The target is the sulfur carrier subunit of bacterial molybdopterin synthase, a small protein that supplies sulfur for making the molybdenum cofactor. Its binding site spans several strands, the adjoining loops and part of a helix. The binder is a 125-residue nanobody.

Target sequence: MTLAMLYFAWVRETIGTGAETVDPPVDVATVAQLIDWLSDRSPAHAEALADRGRLRAAVDQRFVPLDATIDGAREVAIFPPVTGG

Starting nanobody: QVQLQESGGGLVQAGGSLRLSCTTSGFTSSIKAISWFRQAPGEEREFVGAIRRSDGSTDYADSVKGRFTISRDNAKNTFYLQMNSLKTEDTAVYYCAAITLLFLPPRDPDWYIYWGQGTQVTVSS

Modelled complex:
Amino acid sequence: MTLAMLYFAWVRETIGTGAETVDPPVDVATVAQLIDWLSDRSPAHAEALADRGRLRAAVDQRFVPLDATIDGAREVAIFPPVTGG
Amino acid sequence: QVQLQESGGGLVQAGGSLRLSCTTSGFTSSIKAISWFRQAPGEEREFVGAIRRSDGSTDYADSVKGRFTISRDNAKNTFYLQMNSLKTEDTAVYYCAAITLLFLPPRDPDWYIYWGQGTQVTVSS
Repeated sequence: MTLAMLYFAWVRETIGTGAETVDPPVDVATVAQLIDWLSDRSPAHAEALADRGRLRAAVDQRFVPLDATIDGAREVAIFPPVTGG
Repeated sequence: QVQLQESGGGLVQAGGSLRLSCTTSGFTSSIKAISWFRQAPGEEREFVGAIRRSDGSTDYADSVKGRFTISRDNAKNTFYLQMNSLKTEDTAVYYCAAITLLFLPPRDPDWYIYWGQGTQVTVSS
């Protein structure tokens, strides 16, 4: 499926881009599985996505836990925990 | 994806006014709000203000409150920054940026991925 990825903050800086289009296989069904699959794209992806405790996600602009489904999603964002300002 | 383009920058005398435009294109339905930032030489990008696309609600940095006004024209996919009572310290490159996720902190430029190229505003004494 075609999926728009968005990356924010240090995740964006580490990967080297804030947006990319990917086509994960059908057996990638959750955000956590997507993170595992994305980690193989490059050393930068692997570094950025290594520690789940430092990651948060949104699917189609809704904040979700990492075990949430991505079935039918058009967009997934991955970012660090948001700290108040 | 989303593209933004600023226009309307230029040279203006202190006390004067200038209106900047931010035209949005691409997947504009994903845009929830537009923010304006500015950057003077040697400084980091500074939040100026934001407008929510859905209801037009606004937020401004203290340094510009009462002098700057943000507005929108949803039919033209365009957002405006009206700058009145300009001061020399307002001299900067002005950028518009798109908010796609409303739960992210709007005043922190580190949480934006879609930016315009910037337009120079120079306020002379």

Residues are numbered sequentially along each chain, not by an antibody scheme. On the target, the strands contribute Leu6, Tyr7, Phe8, Ala58 and Phe79, the loops Ala9, Gly18, Gln61, Phe63, Pro80 and Val82, and the helix Trp10, Arg12 and Glu13. All structures and binding outcomes here are computer predictions, not measurements. Each candidate is compared with the parent sequence, meaning the best design so far.

## Candidate 1: T100Q and L101R

In the model, do T100Q and L101R, both in CDR3, tighten or loosen the complex?

Prediction: They loosen it greatly. In the parent sequence, Thr100 makes a backbone hydrogen bond to target Gln61, and Leu101 rests against target Phe8 and Gln61. The candidate cannot be placed reliably, so its contacts are unknown. Putting a charge where leucine meets an aromatic ring may be costly, but neither mutation is tested alone.

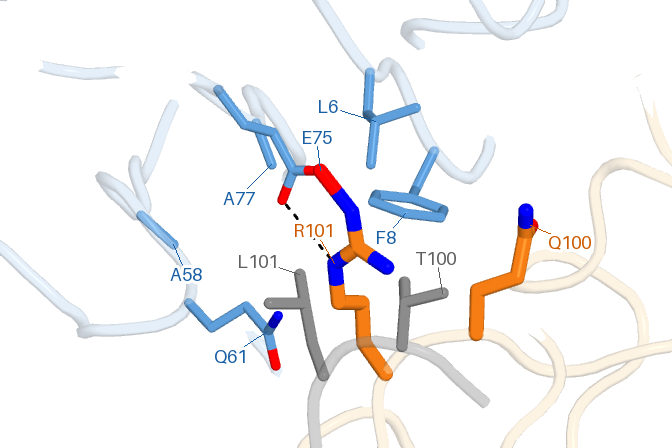
T100Q and L101R near target Leu6, Phe8, Ala58 and Gln61, with old side chains gray, new ones orange and target residues blue. In every panel, a dashed line is a polar contact in that particular model; the description keeps to bonds found in a majority of the models.

## Candidate 2: K32T

Suppose CDR1 receives K32T. Would that be an upgrade for binding?

Prediction: No, a downgrade. Binder Lys32 hydrogen-bonds to target Gln61, and with threonine there the model settles on no clear arrangement. Threonine can also form hydrogen bonds, but it is probably too short to reach the same partner.

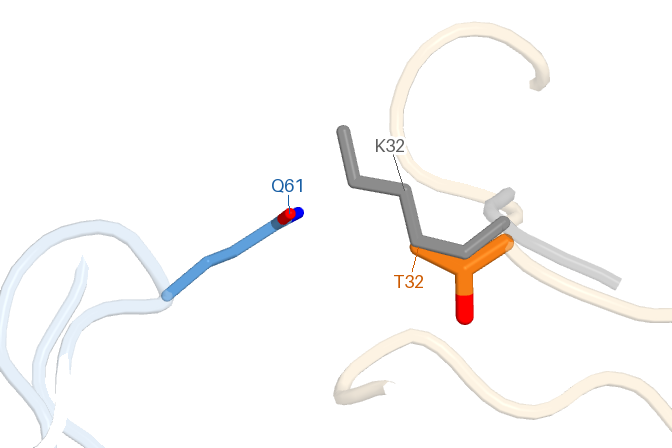
K32T beside target Gln61.

## Candidate 3: W111Y

Does W111Y, in CDR3, affect how the nanobody binds?

Prediction: It seems to, as modelled binding weakens. Binder Trp111 lies against target Phe8, Ala9, Phe79, Pro80 and Val82, a broad nonpolar patch. The candidate yields no dependable structure, but tyrosine's single ring plausibly covers less of this patch than tryptophan's fused rings.

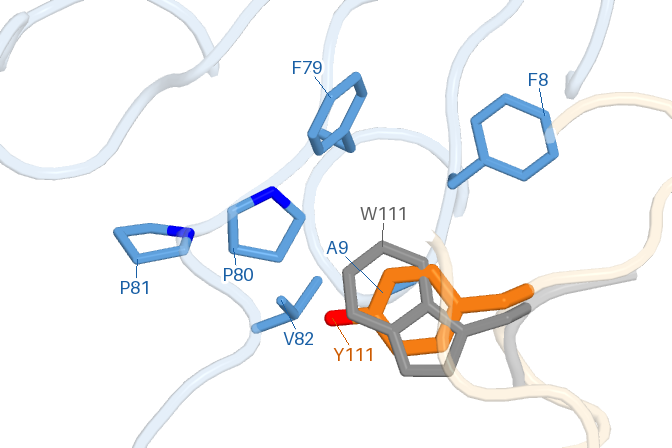
W111Y among target Phe8, Ala9, Phe79, Pro80 and Val82.

## Candidate 4: T100V

True or false: does the T100V candidate bind less tightly than the parent sequence?

Prediction: False; it is expected to bind more tightly. The backbone hydrogen bond from Thr100 to target Gln61 gives way to packing of Val100 against target Phe8, while binder Leu104 loses contact with target Phe79. Valine has nearly the shape of threonine, with a methyl in place of the hydroxyl, which probably suits the aromatic neighbour better. T100V is carried forward.

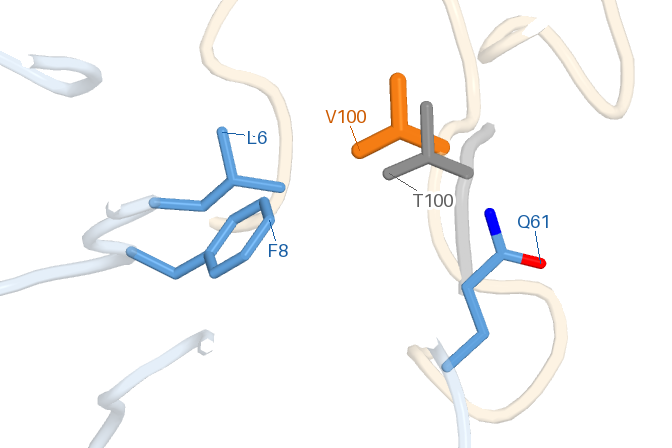
T100V with target Leu6, Phe8 and Gln61.

## Candidate 5: Y114M

Is Y114M, in CDR3, grounds for worry or for optimism about binding?

Prediction: For worry, since binding is predicted to worsen. Binder Tyr114 only grazes target Leu6 and Ala19, and Met114 makes no lasting contact. Binder Val100 also comes away from target Phe8, so the cost may be indirect, through a shift in the loop.

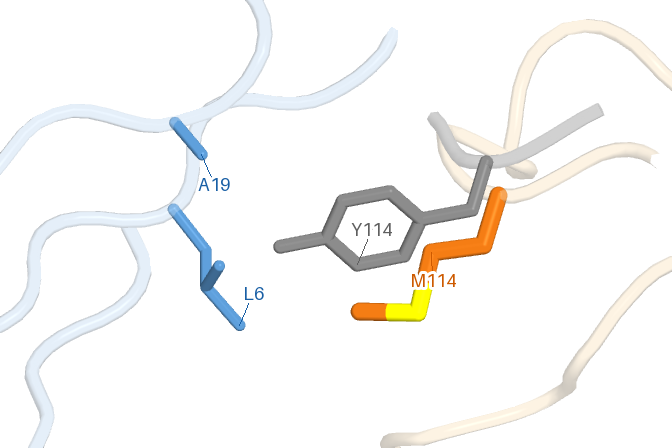
Y114M near target Leu6 and Ala19.

## Candidate 6: D110T

If the parent sequence acquires D110T in CDR3, which way does binding move?

Prediction: Downward, most likely. Binder Asp110 sits against target Ala9, forms a salt bridge with target Arg12, and uses its backbone to hydrogen-bond to both. Thr110 keeps only the backbone bonds, and binder Tyr112 loses its own backbone bond to Arg12. Threonine appears to give up the side-chain interactions without supplying replacements.

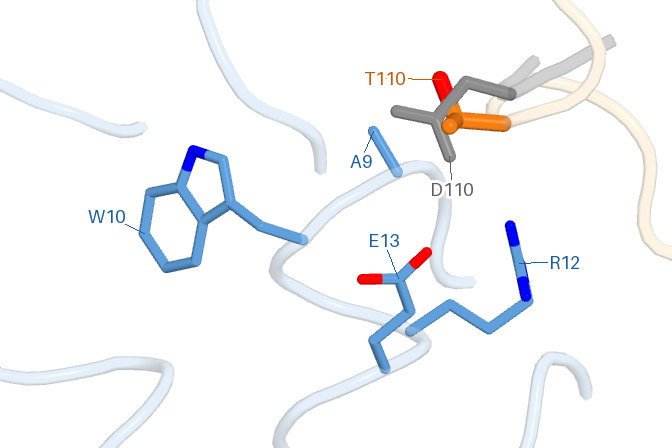
D110T beside target Ala9, Trp10, Arg12 and Glu13.

## Candidate 7: W111G

Does W111G make the computed complex tighter or looser?

Prediction: Much looser. Glycine removes the whole side chain that spans the target patch around Phe8 and Phe79, and no trustworthy binding mode emerges. The loss is larger than with tyrosine, consistent with a need for nonpolar bulk, although added loop flexibility may contribute.

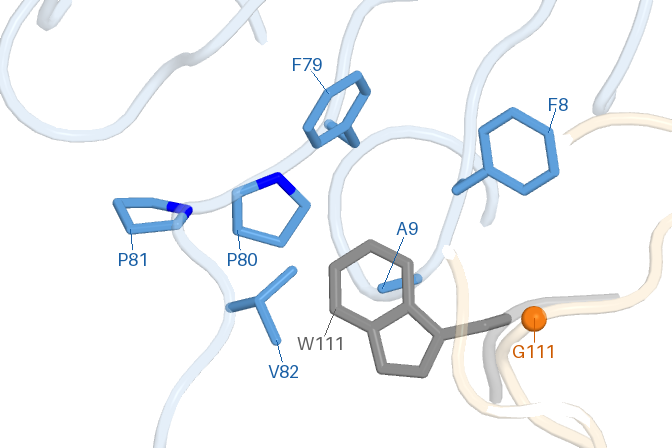
W111G among target Phe8, Ala9, Phe79, Pro80 and Val82.

## Candidate 8: I113T

Would swapping in I113T, in CDR3, be an upgrade for binding?

Prediction: No, a large downgrade. Binder Ile113 contacts target Leu6, Phe8 and Gly18. Thr113 keeps only Gly18 of these and adds a hydrogen bond to the backbone of target Tyr7. Nearby, binder Tyr114 settles onto Leu6 while Val100 leaves Phe8. The new contacts apparently cannot repay the lost hydrophobic packing on this strand.

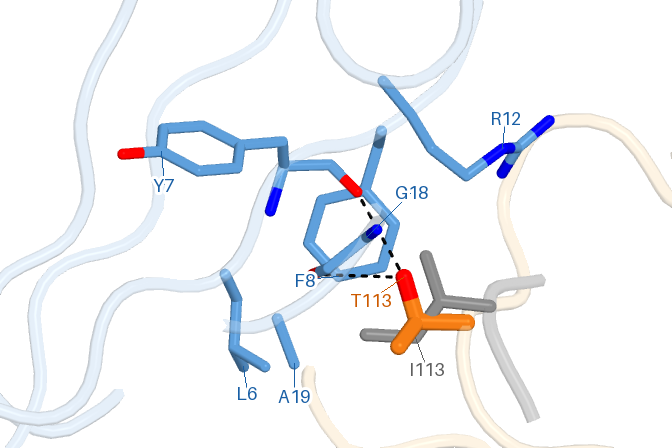
I113T with target Leu6, Tyr7, Phe8 and Gly18.

## Candidate 9: F103L

Does F103L, in CDR3, make a difference to binding?

Prediction: It does not appear to, and the parent sequence stays. Binder Phe103 lies against target Ala58 and Phe79, whereas Leu103 meets target Arg62 and Phe63. Binder Lys32 loses its bond to target Gln61, and binder Ile113 its contact with target Leu6. The alternative packing may compensate, though the contacts do not fully explain the even result.

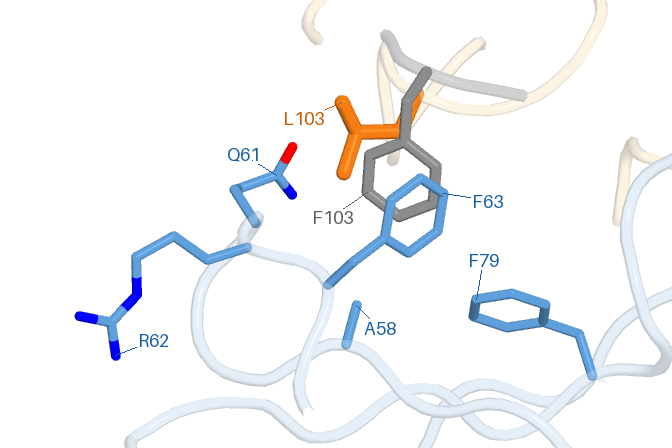
F103L near target Ala58, Arg62, Phe63 and Phe79.

## Candidate 10: D110Y

The D110Y candidate binds less tightly than the parent sequence: true or false?

Prediction: False; computed binding is far tighter. Binder Tyr110 lies against target Ala9, Trp10 and Glu13, hydrogen-bonds to Glu13 and the Trp10 backbone, and keeps its backbone bond to target Arg12. The salt bridge and the backbone bond with Ala9 disappear, as does the bond from binder Tyr112 to Arg12.

A ring that covers the helix and carries a hydroxyl seems to outweigh those losses. Removing a negative charge near Glu13 may help too, but cannot be enough, since threonine also removes it. D110Y joins T100V in the parent sequence.

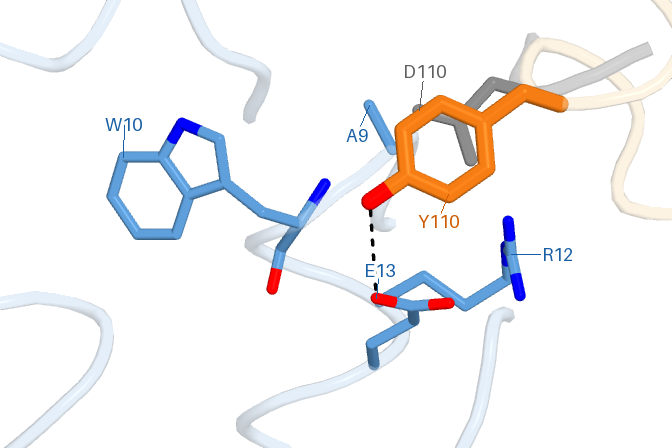
D110Y beside target Ala9, Trp10, Arg12 and Glu13.

## Candidate 11: W111E

Should W111E be a concern for binding, or not?

Prediction: It should; binding is expected to worsen sharply. Glutamate offers a short, charged side chain where Trp111 covers target Phe8, Phe79 and their nonpolar neighbours. The candidate's placement is uncertain, but lost packing and the cost of burying a charge are both plausible causes.

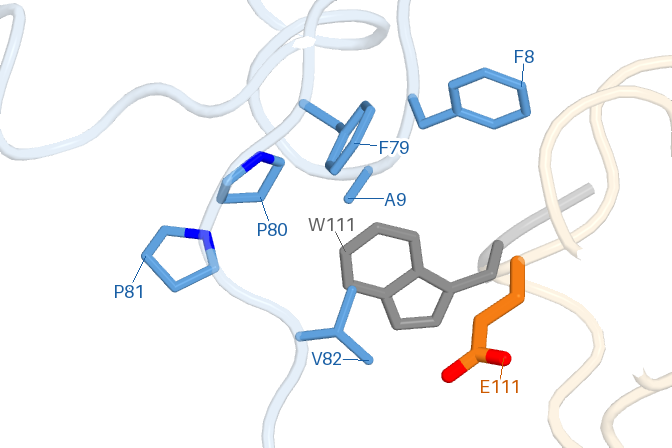
W111E laid onto the parent's pose, with target Phe8, Ala9, Phe79, Pro80 and Val82.

## Candidate 12: A33G and Y114M

If the parent sequence takes on A33G in CDR1 together with Y114M, where does binding go?

Prediction: Probably nowhere, and the pair is not kept. Binder position 33 has no persistent target contact before or after. Met114 brushes target Leu6, where tyrosine brushes both Leu6 and Ala19, and binder Leu101 gains contact with target Ala58. The mutations could each be neutral here, or they could cancel.

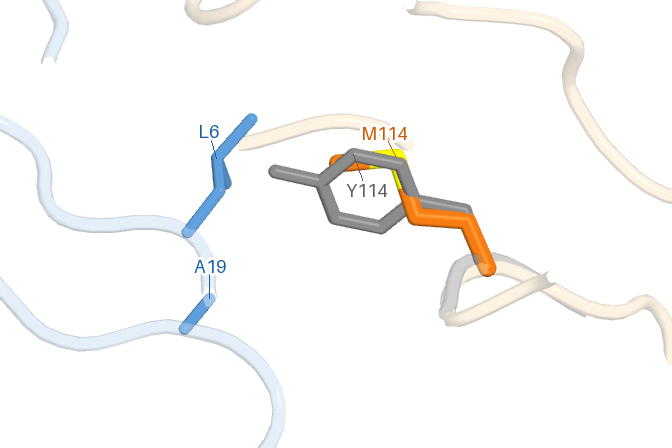
Y114M near target Leu6 and Ala19.

## Candidate 13: Y114N

In the model, does Y114N tighten or loosen the complex?

Prediction: It loosens it. The light contact of binder Tyr114 with target Leu6 and Ala19 is gone, and Asn114 finds no stable partner. A small polar side chain may suit this nonpolar edge poorly, though such faint contacts explain little.

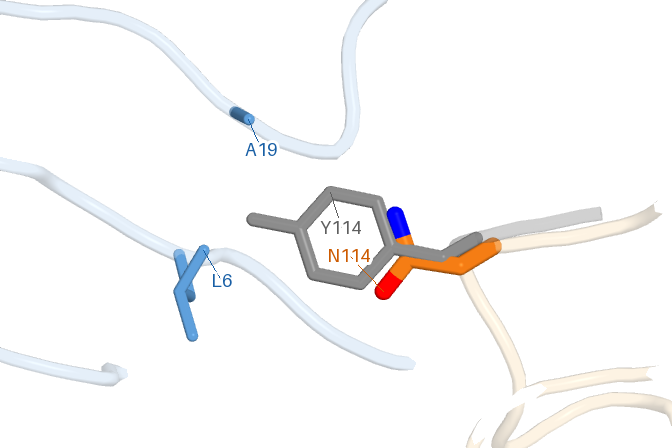
Y114N near target Leu6 and Ala19.

## Candidate 14: R52E and Y114M

Suppose R52E in CDR2 is combined with Y114M. Is that an upgrade for binding?

Prediction: Yes, an upgrade. Binder Met114 now sits against target Leu6, which tyrosine only skims, and binder Leu101 gains target Ala58. Position 52 reverses its charge but has no sustained target contact in either form, so any effect may come through loop shape or longer-range electrostatics. Y114M fares worse alone in an earlier parent and is level alongside A33G, while R52E is never tested alone, so neither can take the credit. Both are carried forward.

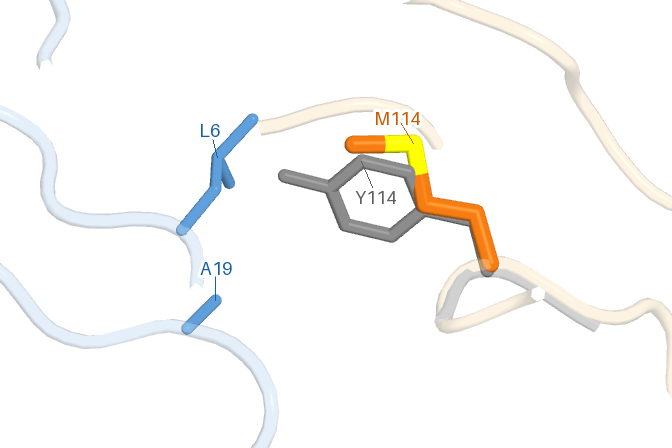
Y114M near target Leu6 and Ala19.

## Candidate 15: Y110E

Does Y110E change how the nanobody binds its target?

Prediction: It seems to, with modelled binding much weaker. Binder Glu110 retains contact with target Ala9 and the backbone bond to target Arg12, but loses tyrosine's interactions with Trp10 and Glu13, and may repel the latter. Elsewhere, binder Phe103 replaces Leu101 on target Ala58, and binder Tyr112 regains its bond to Arg12, which evidently does not compensate.

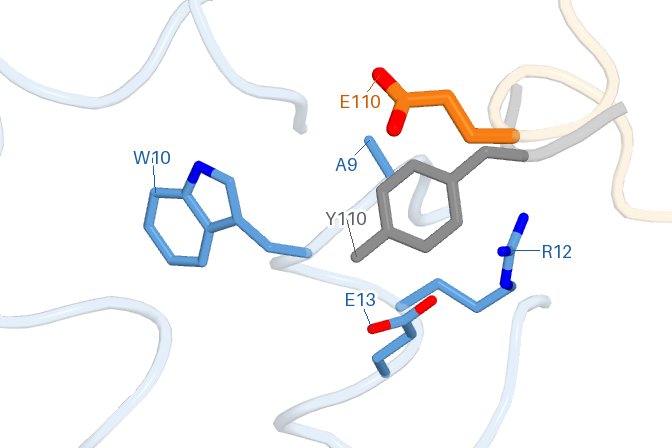
Y110E beside target Ala9, Trp10, Arg12 and Glu13.

## Candidate 16: Y110V

Is it true or false that the Y110V candidate binds less tightly than the parent sequence?

Prediction: True, and by a wide computed margin. Binder Val110 touches target Ala9 and makes backbone bonds with Ala9 and Arg12, but the contacts with target Trp10 and Glu13 vanish. Hydrophobicity alone seems insufficient, as valine lacks both tyrosine's reach and its hydroxyl.

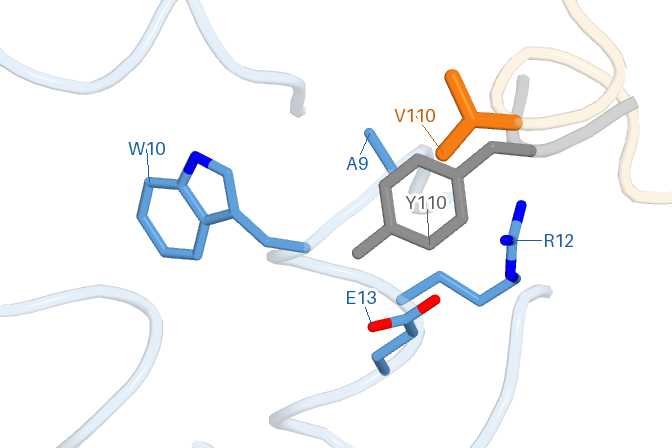
Y110V beside target Ala9, Trp10, Arg12 and Glu13.

## Candidate 17: Y110R

Is Y110R something to worry about or to welcome?

Prediction: To worry about, because predicted binding falls steeply. Arginine could in principle pair with target Glu13, but the model finds no convincing complex. It may be repelled by target Arg12, and it probably cannot reproduce the fit of tyrosine's ring against target Ala9 and Trp10.

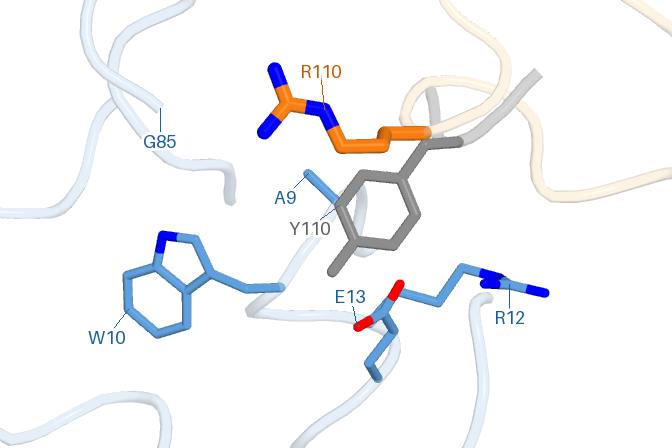
Y110R with target Ala9, Trp10, Arg12, Glu13 and Gly85.

## What the target wants

The best design is candidate 14, which carries R52E, T100V, D110Y and Y114M. It is predicted to bind far better than the starting nanobody, and its interface is modelled with confidence.

Final nanobody: QVQLQESGGGLVQAGGSLRLSCTTSGFTSSIKAISWFRQAPGEEREFVGAIERSDGSTDYADSVKGRFTISRDNAKNTFYLQMNSLKTEDTAVYYCAAIVLLFLPPRDPYWYIMWGQGTQVTVSS

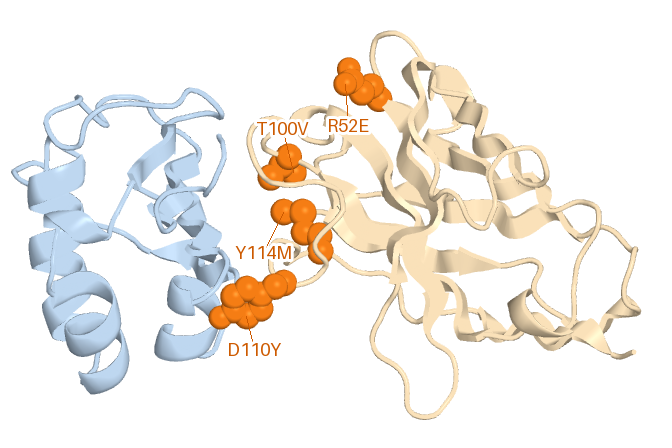
The whole final complex, with the target pale blue, the binder pale orange and side chains that differ from the start as orange spheres.

The predictions favor an interface carried by CDR3, especially binder positions 110, 111 and 113. Position 110 does best with tyrosine, which both packs and hydrogen-bonds at target Trp10 and Glu13. Position 111 favors the broad rings of tryptophan over the patch around target Phe8 and Phe79. Position 113 favors a branched nonpolar side chain, isoleucine, against target Leu6 and Phe8.

In support, the model prefers the long lysine at binder position 32, which reaches target Gln61. It also prefers valine to threonine at 100, although the final structure shows a backbone bond to Gln61 there instead of packing on Phe8, leaving the reason uncertain. Binder Leu101 is best left in place on present evidence, and position 103 accepts phenylalanine or leucine. Met114 comes out ahead only in company with Glu52.

The predictions argue against small or charged side chains at binder positions 110 and 111, against asparagine at 114, and against trading nonpolar contact with target Leu6 and Phe8 for polar groups, even when a new hydrogen bond results.